The target is a globin domain-containing protein from Curculionoidea.

Target sequence: MGVYVSQLWGTGRTDDADPVTGLTSRDKYLITKTWARLSNGDAAVQTGVAIFLALFKKHPKYHQLFPFRDTPLEELPKNNRFRAHCVSLMYSFTSIVQNIENTVLLQELLTKQGVAHVPRKVPVHAYEELRIVLMELFSTLMNDEEQKSWEKFLKLGFSIISDGATKASEKI

Starting minibinder sequence: MSEEEEFFERLFSLFLKLLEENAEKAIEVFESFRSRVSSGFYSLSEKLEIFRELAEEVFSPETVERVFS

Folding the sequences together gives this model.
Amino acid sequence: MGVYVSQLWGTGRTDDADPVTGLTSRDKYLITKTWARLSNGDAAVQTGVAIFLALFKKHPKYHQLFPFRDTPLEELPKNNRFRAHCVSLMYSFTSIVQNIENTVLLQELLTKQGVAHVPRKVPVHAYEELRIVLMELFSTLMNDEEQKSWEKFLKLGFSIISDGATKASEKI
Amino acid sequence: MSEEEEFFERLFSLFLKLLEENAEKAIEVFESFRSRVSSGFYSLSEKLEIFRELAEEVFSPETVERVFS
Repeated sequence: MGVYVSQLWGTGRTDDADPVTGLTSRDKYLITKTWARLSNGDAAVQTGVAIFLALFKKHPKYHQLFPFRDTPLEELPKNNRFRAHCVSLMYSFTSIVQNIENTVLLQELLTKQGVAHVPRKVPVHAYEELRIVLMELFSTLMNDEEQKSWEKFLKLGFSIISDGATKASEKI
Repeated sequence: MSEEEEFFERLFSLFLKLLEENAEKAIEVFESFRSRVSSGFYSLSEKLEIFRELAEEVFSPETVERVFS
């Protein structure tokens, strides 16, 4: 009885998985709540900084794809071009999270991201490498339940992004 | 707010302060922390002590005192 009441008062249901995405109301609540913490106010650009620097440290080849390829990692946080990319990353993430309740729109937003990356020559396997970096960062800042919800969400999201990129490449 | 939620908010706040001081060092500390806590069982207060300890290996005493104050 107490657990059921708590779920009704904003913890979210766990038995209502979306048939397309597999996300329950509980998953969506946890993803939204944790993202708000990571992207709140002054934290937004710094979270983007942490994501990109973790990616570049683990996979230096992705640093080379950007105009700031000659700027050392220790100097990137002060570089305004880099900071602009961090802001853009965080806006893209926030836009996707804000639409987590609308499965159709969510899928279109993710497909659009995949299509937009084709001219930039981002290899499809880069999304899996980014997913792993994101989970390493996020999992340290989240409990086990939150981590499981994010793992589902990122696997779904990068699968849709990868499919969109593949289909756009086939049309070229 | 639960004790666990307070822990994650505190940890994130500390990480962001270290990131502002030196982002490359902050990421090194954070990666070491993740590795250390995944290999053992620690209370929430023990985890904060571990995070401080790892920061002390990489940042100056003045920076650690300021950030963890």

All structures and binding outcomes described here are computational predictions, not measurements.

The first round introduces F30W in helix 2 of the binder, and predicted affinity decreases. Tryptophan meets the same target residues as phenylalanine (L137, T140 and L141), but the contacts of binder F8 and F12 shift, suggesting that the larger ring disturbs the seating of helix 1.

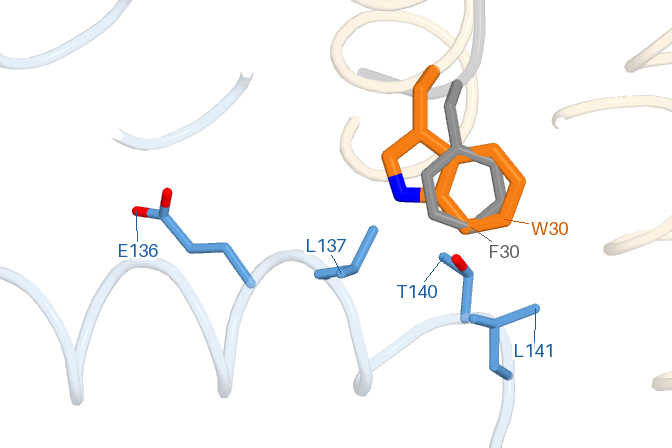
F30W beside target E136, L137, T140 and L141, with the old side chain gray, the new one orange and target residues blue. In every panel, a dashed line is a polar contact in that particular model; only those that persist from model to model count as bonds in the text.

Round 2, E20N/E21V in helix 1, gives a predicted gain and becomes the parent sequence. Position 20 only grazes target Q46 before and after, and position 21 has no persistent partner, so the contacts do not explain the result.

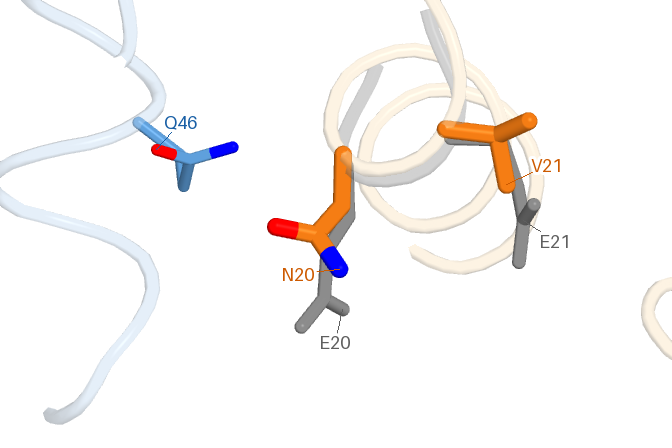
E20N/E21V near target Q46.

With E24D/I27A in helix 2, computed binding goes down sharply, and no reliable complex emerges. In the parent sequence, I27 rests against target L53, while E24 lies near the like-charged target E74. Alanine probably gives up hydrophobic packing while aspartate keeps the negative charge, although their effects cannot be separated.

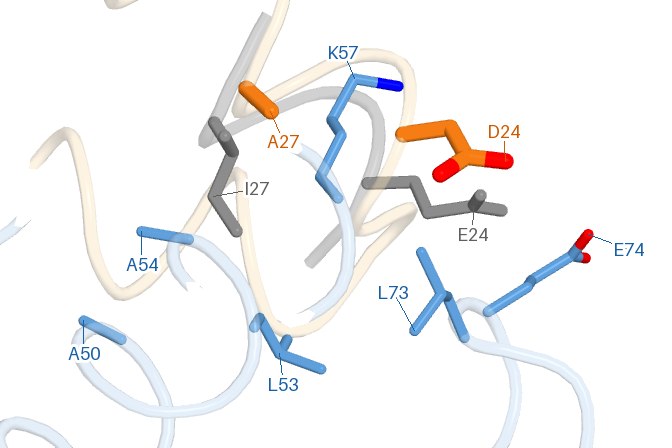
E24D/I27A with target A50, L53, A54, K57, L73 and E74.

Round 4 pairs helix 1 and helix 2 substitutions, L19E/A23W, for a large predicted loss. L19 originally lies against target Q46, V49 and A50, and A23 brushes target L53 and P77. The variant cannot be placed with confidence, perhaps because a charge meets a largely nonpolar patch, because tryptophan lacks room, or both.

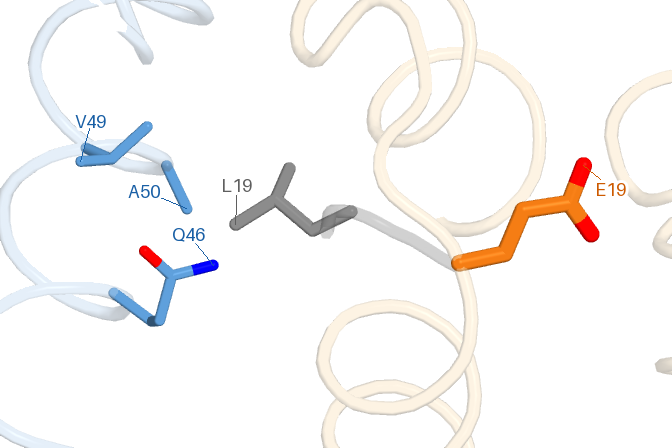
L19E with target Q46, V49 and A50, the variant superposed on the earlier design's pose.

F30H/R34K, in helix 2, is expected to make a weaker binder. Histidine hydrogen-bonds to target T140 and the L137 backbone, but both it and binder L11 lose target L141. Position 34 moves from target E136 to T140. The new polar bonds apparently fail to compensate for lost hydrophobic contact, though lysine may share responsibility.

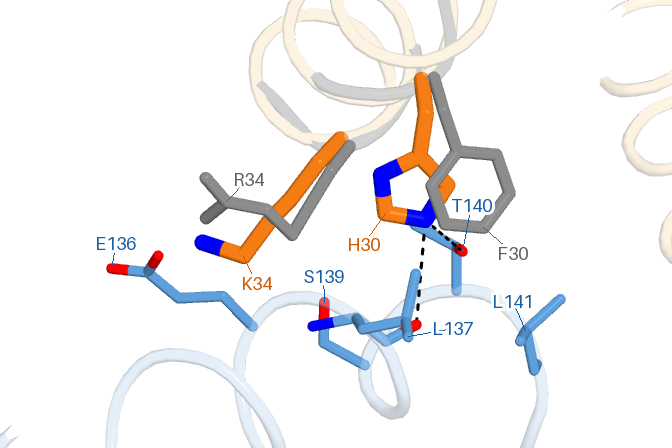
F30H/R34K with target E136, L137, S139, T140 and L141.

In round 6, F15I/F30A, the modelled interface deteriorates. F15 of helix 1 covers target A50 and L137, and F30 covers target L137, T140 and L141, whereas their replacements make only glancing contacts. Shrinking both side chains probably leaves this hydrophobic surface underfilled.

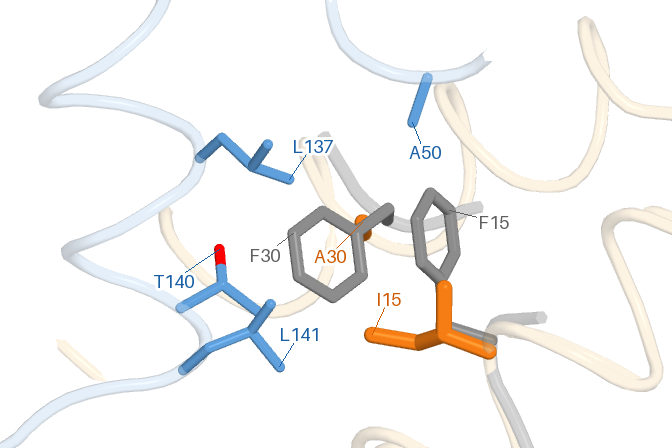
F15I/F30A with target A50, L137, T140 and L141.

Round 7 tests F30L alone; predicted affinity increases, and the substitution is carried forward. Leucine keeps only T140 of the ring's target partners in this model. Meanwhile, binder F12 gains target R37 and binder L16 forms a backbone hydrogen bond to target Q46, although binder E9 and E31 lose packing. A medium-sized hydrophobe may let the helices settle better than a ring or a tiny side chain does.

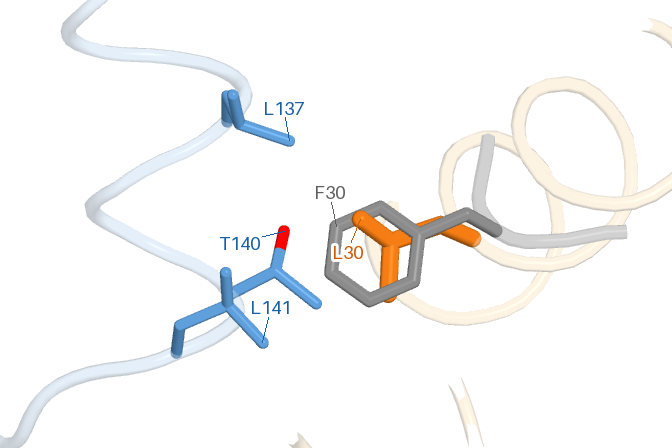
F30L against target L137, T140 and L141.

With E24L/S38K in helix 2, computed binding goes up, yielding a new parent sequence. L24 retains packing against target L73 and E74, adds L53 and removes the like-charge pairing with E74. Binder I27 also reaches target A50, and E9 regains target R37, though the L16 hydrogen bond disappears. Binder position 38 has no lasting contact in either form, making L24 the likelier, but unproven, contributor.

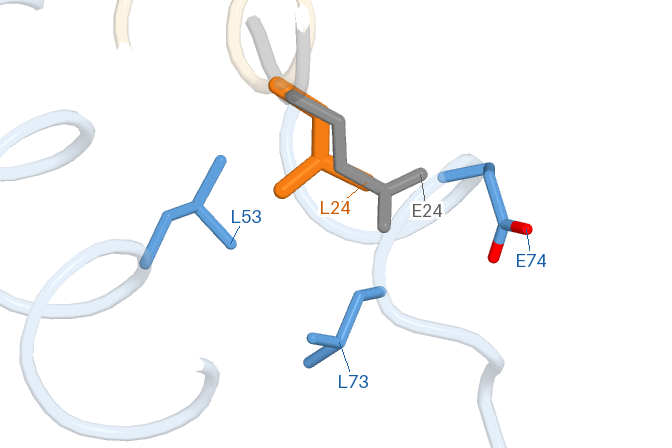
E24L with target L53, L73 and E74.

Round 9, A23D/L24E, brings a large predicted loss and no dependable binding geometry. In the parent sequence, A23 sits against target P77, next to the patch covered by L24. Glutamate presumably restores repulsion from target E74, but earlier designs tolerate it, so the added aspartate beside a nonpolar surface probably matters too.

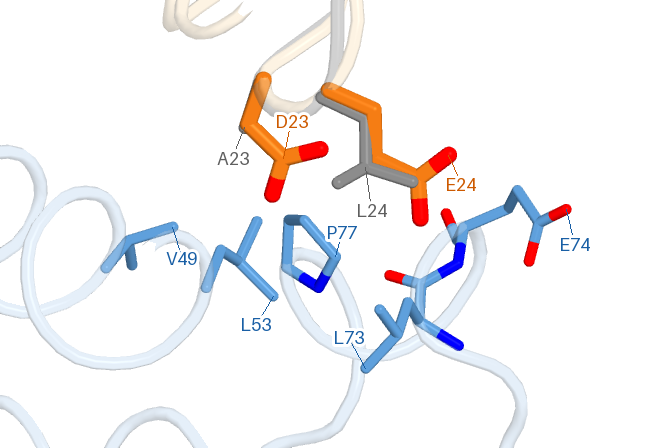
A23D/L24E with target V49, L53, L73, E74 and P77, the variant superposed on the earlier design's pose.

For E4R/A23R, predicted affinity decreases steeply, and the binder's placement is again uncertain. The substitutions replace a helix 1 glutamate that hydrogen-bonds to target N143 and the alanine facing target P77. Either could be responsible, although the result fits a site at position 23 with little tolerance for bulk or charge.

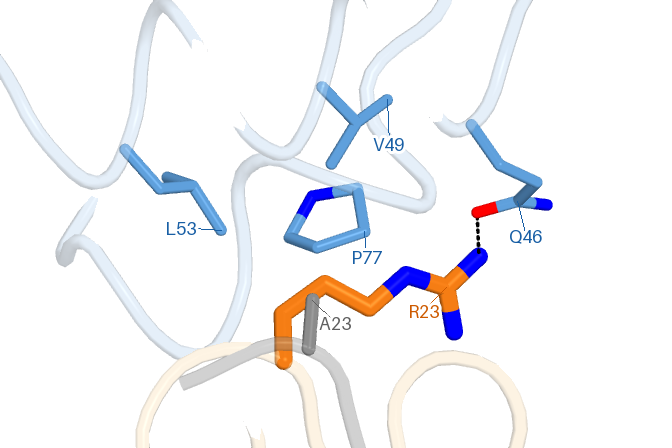
A23R with target Q46, V49, L53 and P77.

Round 11, E4D, leaves computed binding essentially unchanged, and the parent sequence is retained. The shorter aspartate keeps the hydrogen bond to target N143 but no longer packs against it, suggesting that this packing contributes little.

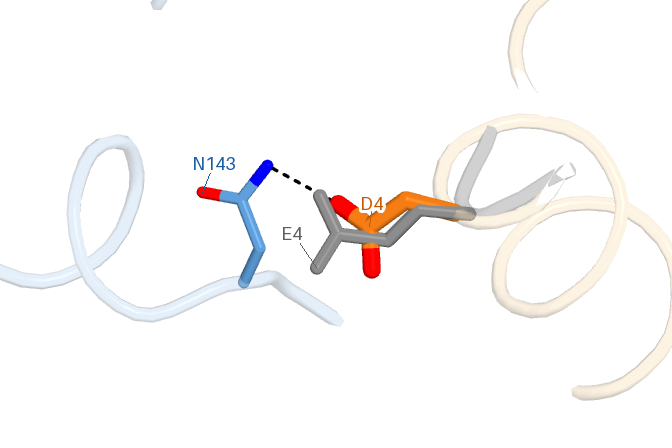
E4D beside target N143.

The F12I/L24K variant is expected to be a much weaker binder. In helix 1, isoleucine keeps target R37, L38 and L141 but loses A43. Lysine exchanges packing against target L53, L73 and E74 for a salt bridge to E74, and binder I27 loses target A50. Charge pairing seemingly cannot offset reduced nonpolar contact at the two sites.

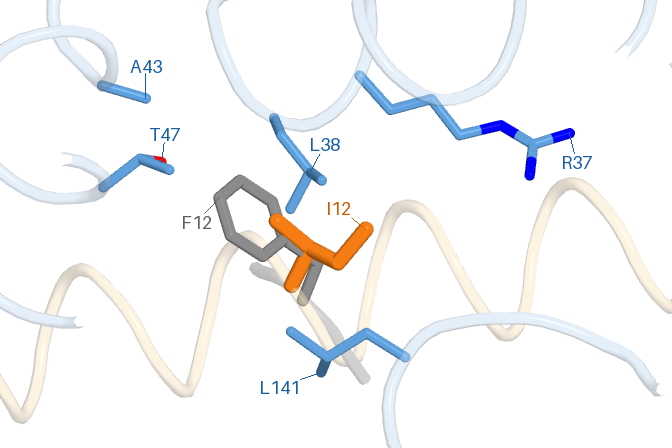
F12I with target R37, L38, A43, T47 and L141.

Round 13, N20D/E28Y, produces no appreciable change in predicted affinity and is not adopted. Aspartate preserves the hydrogen bond that N20 now makes to target Q46. Position 28 in helix 2 scarcely reaches target K57 with either side chain, which may explain its tolerance.

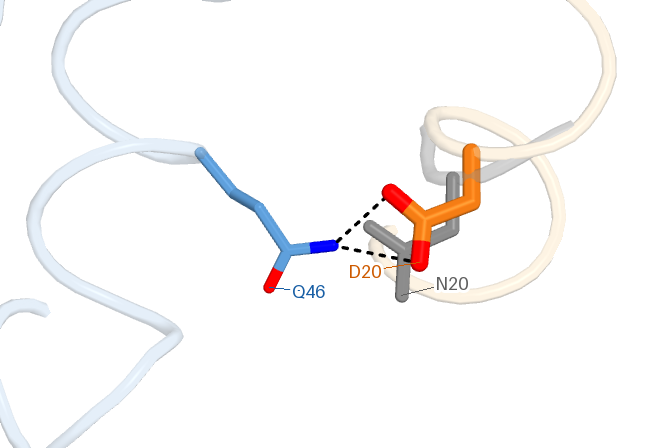
N20D beside target Q46.

With L11F/L16V in helix 1, computed binding holds level, and the parent sequence stands. F11 adds target T140 to the existing L141 contact, and V16 adds target Q46 to A43. These additions may be cancelled elsewhere, since binder F15 loses target L137 and binder L24 loses target L53.

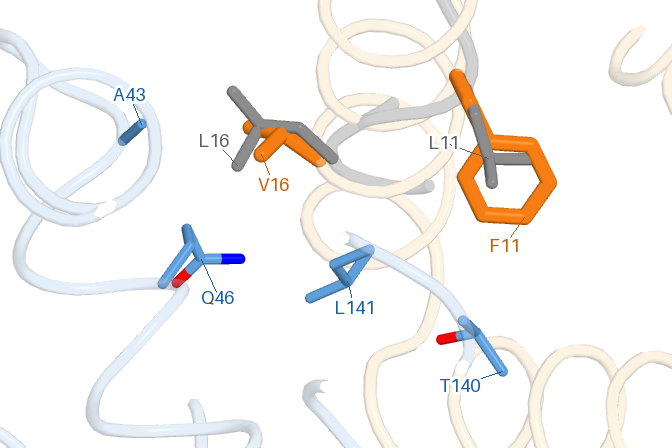
L11F/L16V with target A43, Q46, T140 and L141.

Round 15, L24T, gives neither a clear predicted gain nor a loss and is not carried forward. Threonine remains against target L73 and E74 but relinquishes L53. Being uncharged may therefore matter more here than having leucine's full reach.

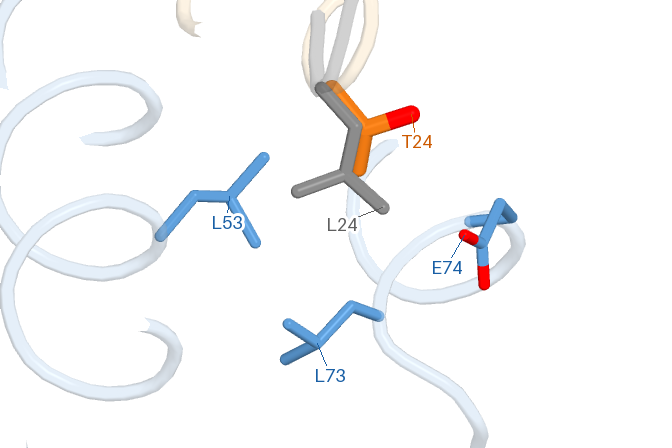
L24T with target L53, L73 and E74.

The best design overall carries E20N/E21V/E24L/F30L/S38K. Its interface is confidently modelled, and it is expected to be a much stronger binder than the starting design.

Final sequence: MSEEEEFFERLFSLFLKLLNVNALKAIEVLESFRSRVKSGFYSLSEKLEIFRELAEEVFSPETVERVFS

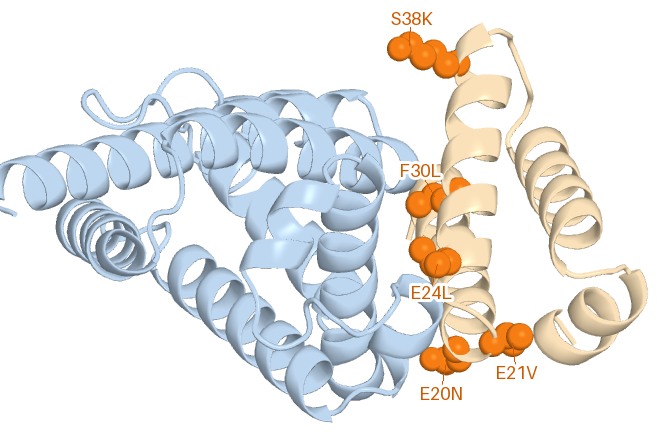
The final complex, with the target pale blue, the binder pale orange and the E20N/E21V/E24L/F30L/S38K side chains as orange spheres.

Against this target, the predictions favor a hydrophobic face spanning two helices. On helix 1, binder F8, L11 and F12 gather around target L141, while F15 and L19 cover target A50. On helix 2, the preferred residues are a small alanine at 23 against target P77, an uncharged leucine or threonine at 24 against target L73 and E74, isoleucine at 27 against target A50 and L53, and leucine at 30, which meets target T140 and L141 in the final model.

Polar contacts border this face. Binder positions 4 and 20 hydrogen-bond to target N143 and Q46, respectively, and both accept aspartate. Binder E5 and E31 form salt bridges with target K33 and K57, and R34 hydrogen-bonds to target S139.

The predictions disfavor aromatic rings at binder position 30. They also argue against bulk or charge at 23, charge at 19 or 24, smaller side chains at 12, 15 or 27, and alanine at 30, although these inferences rest on paired substitutions.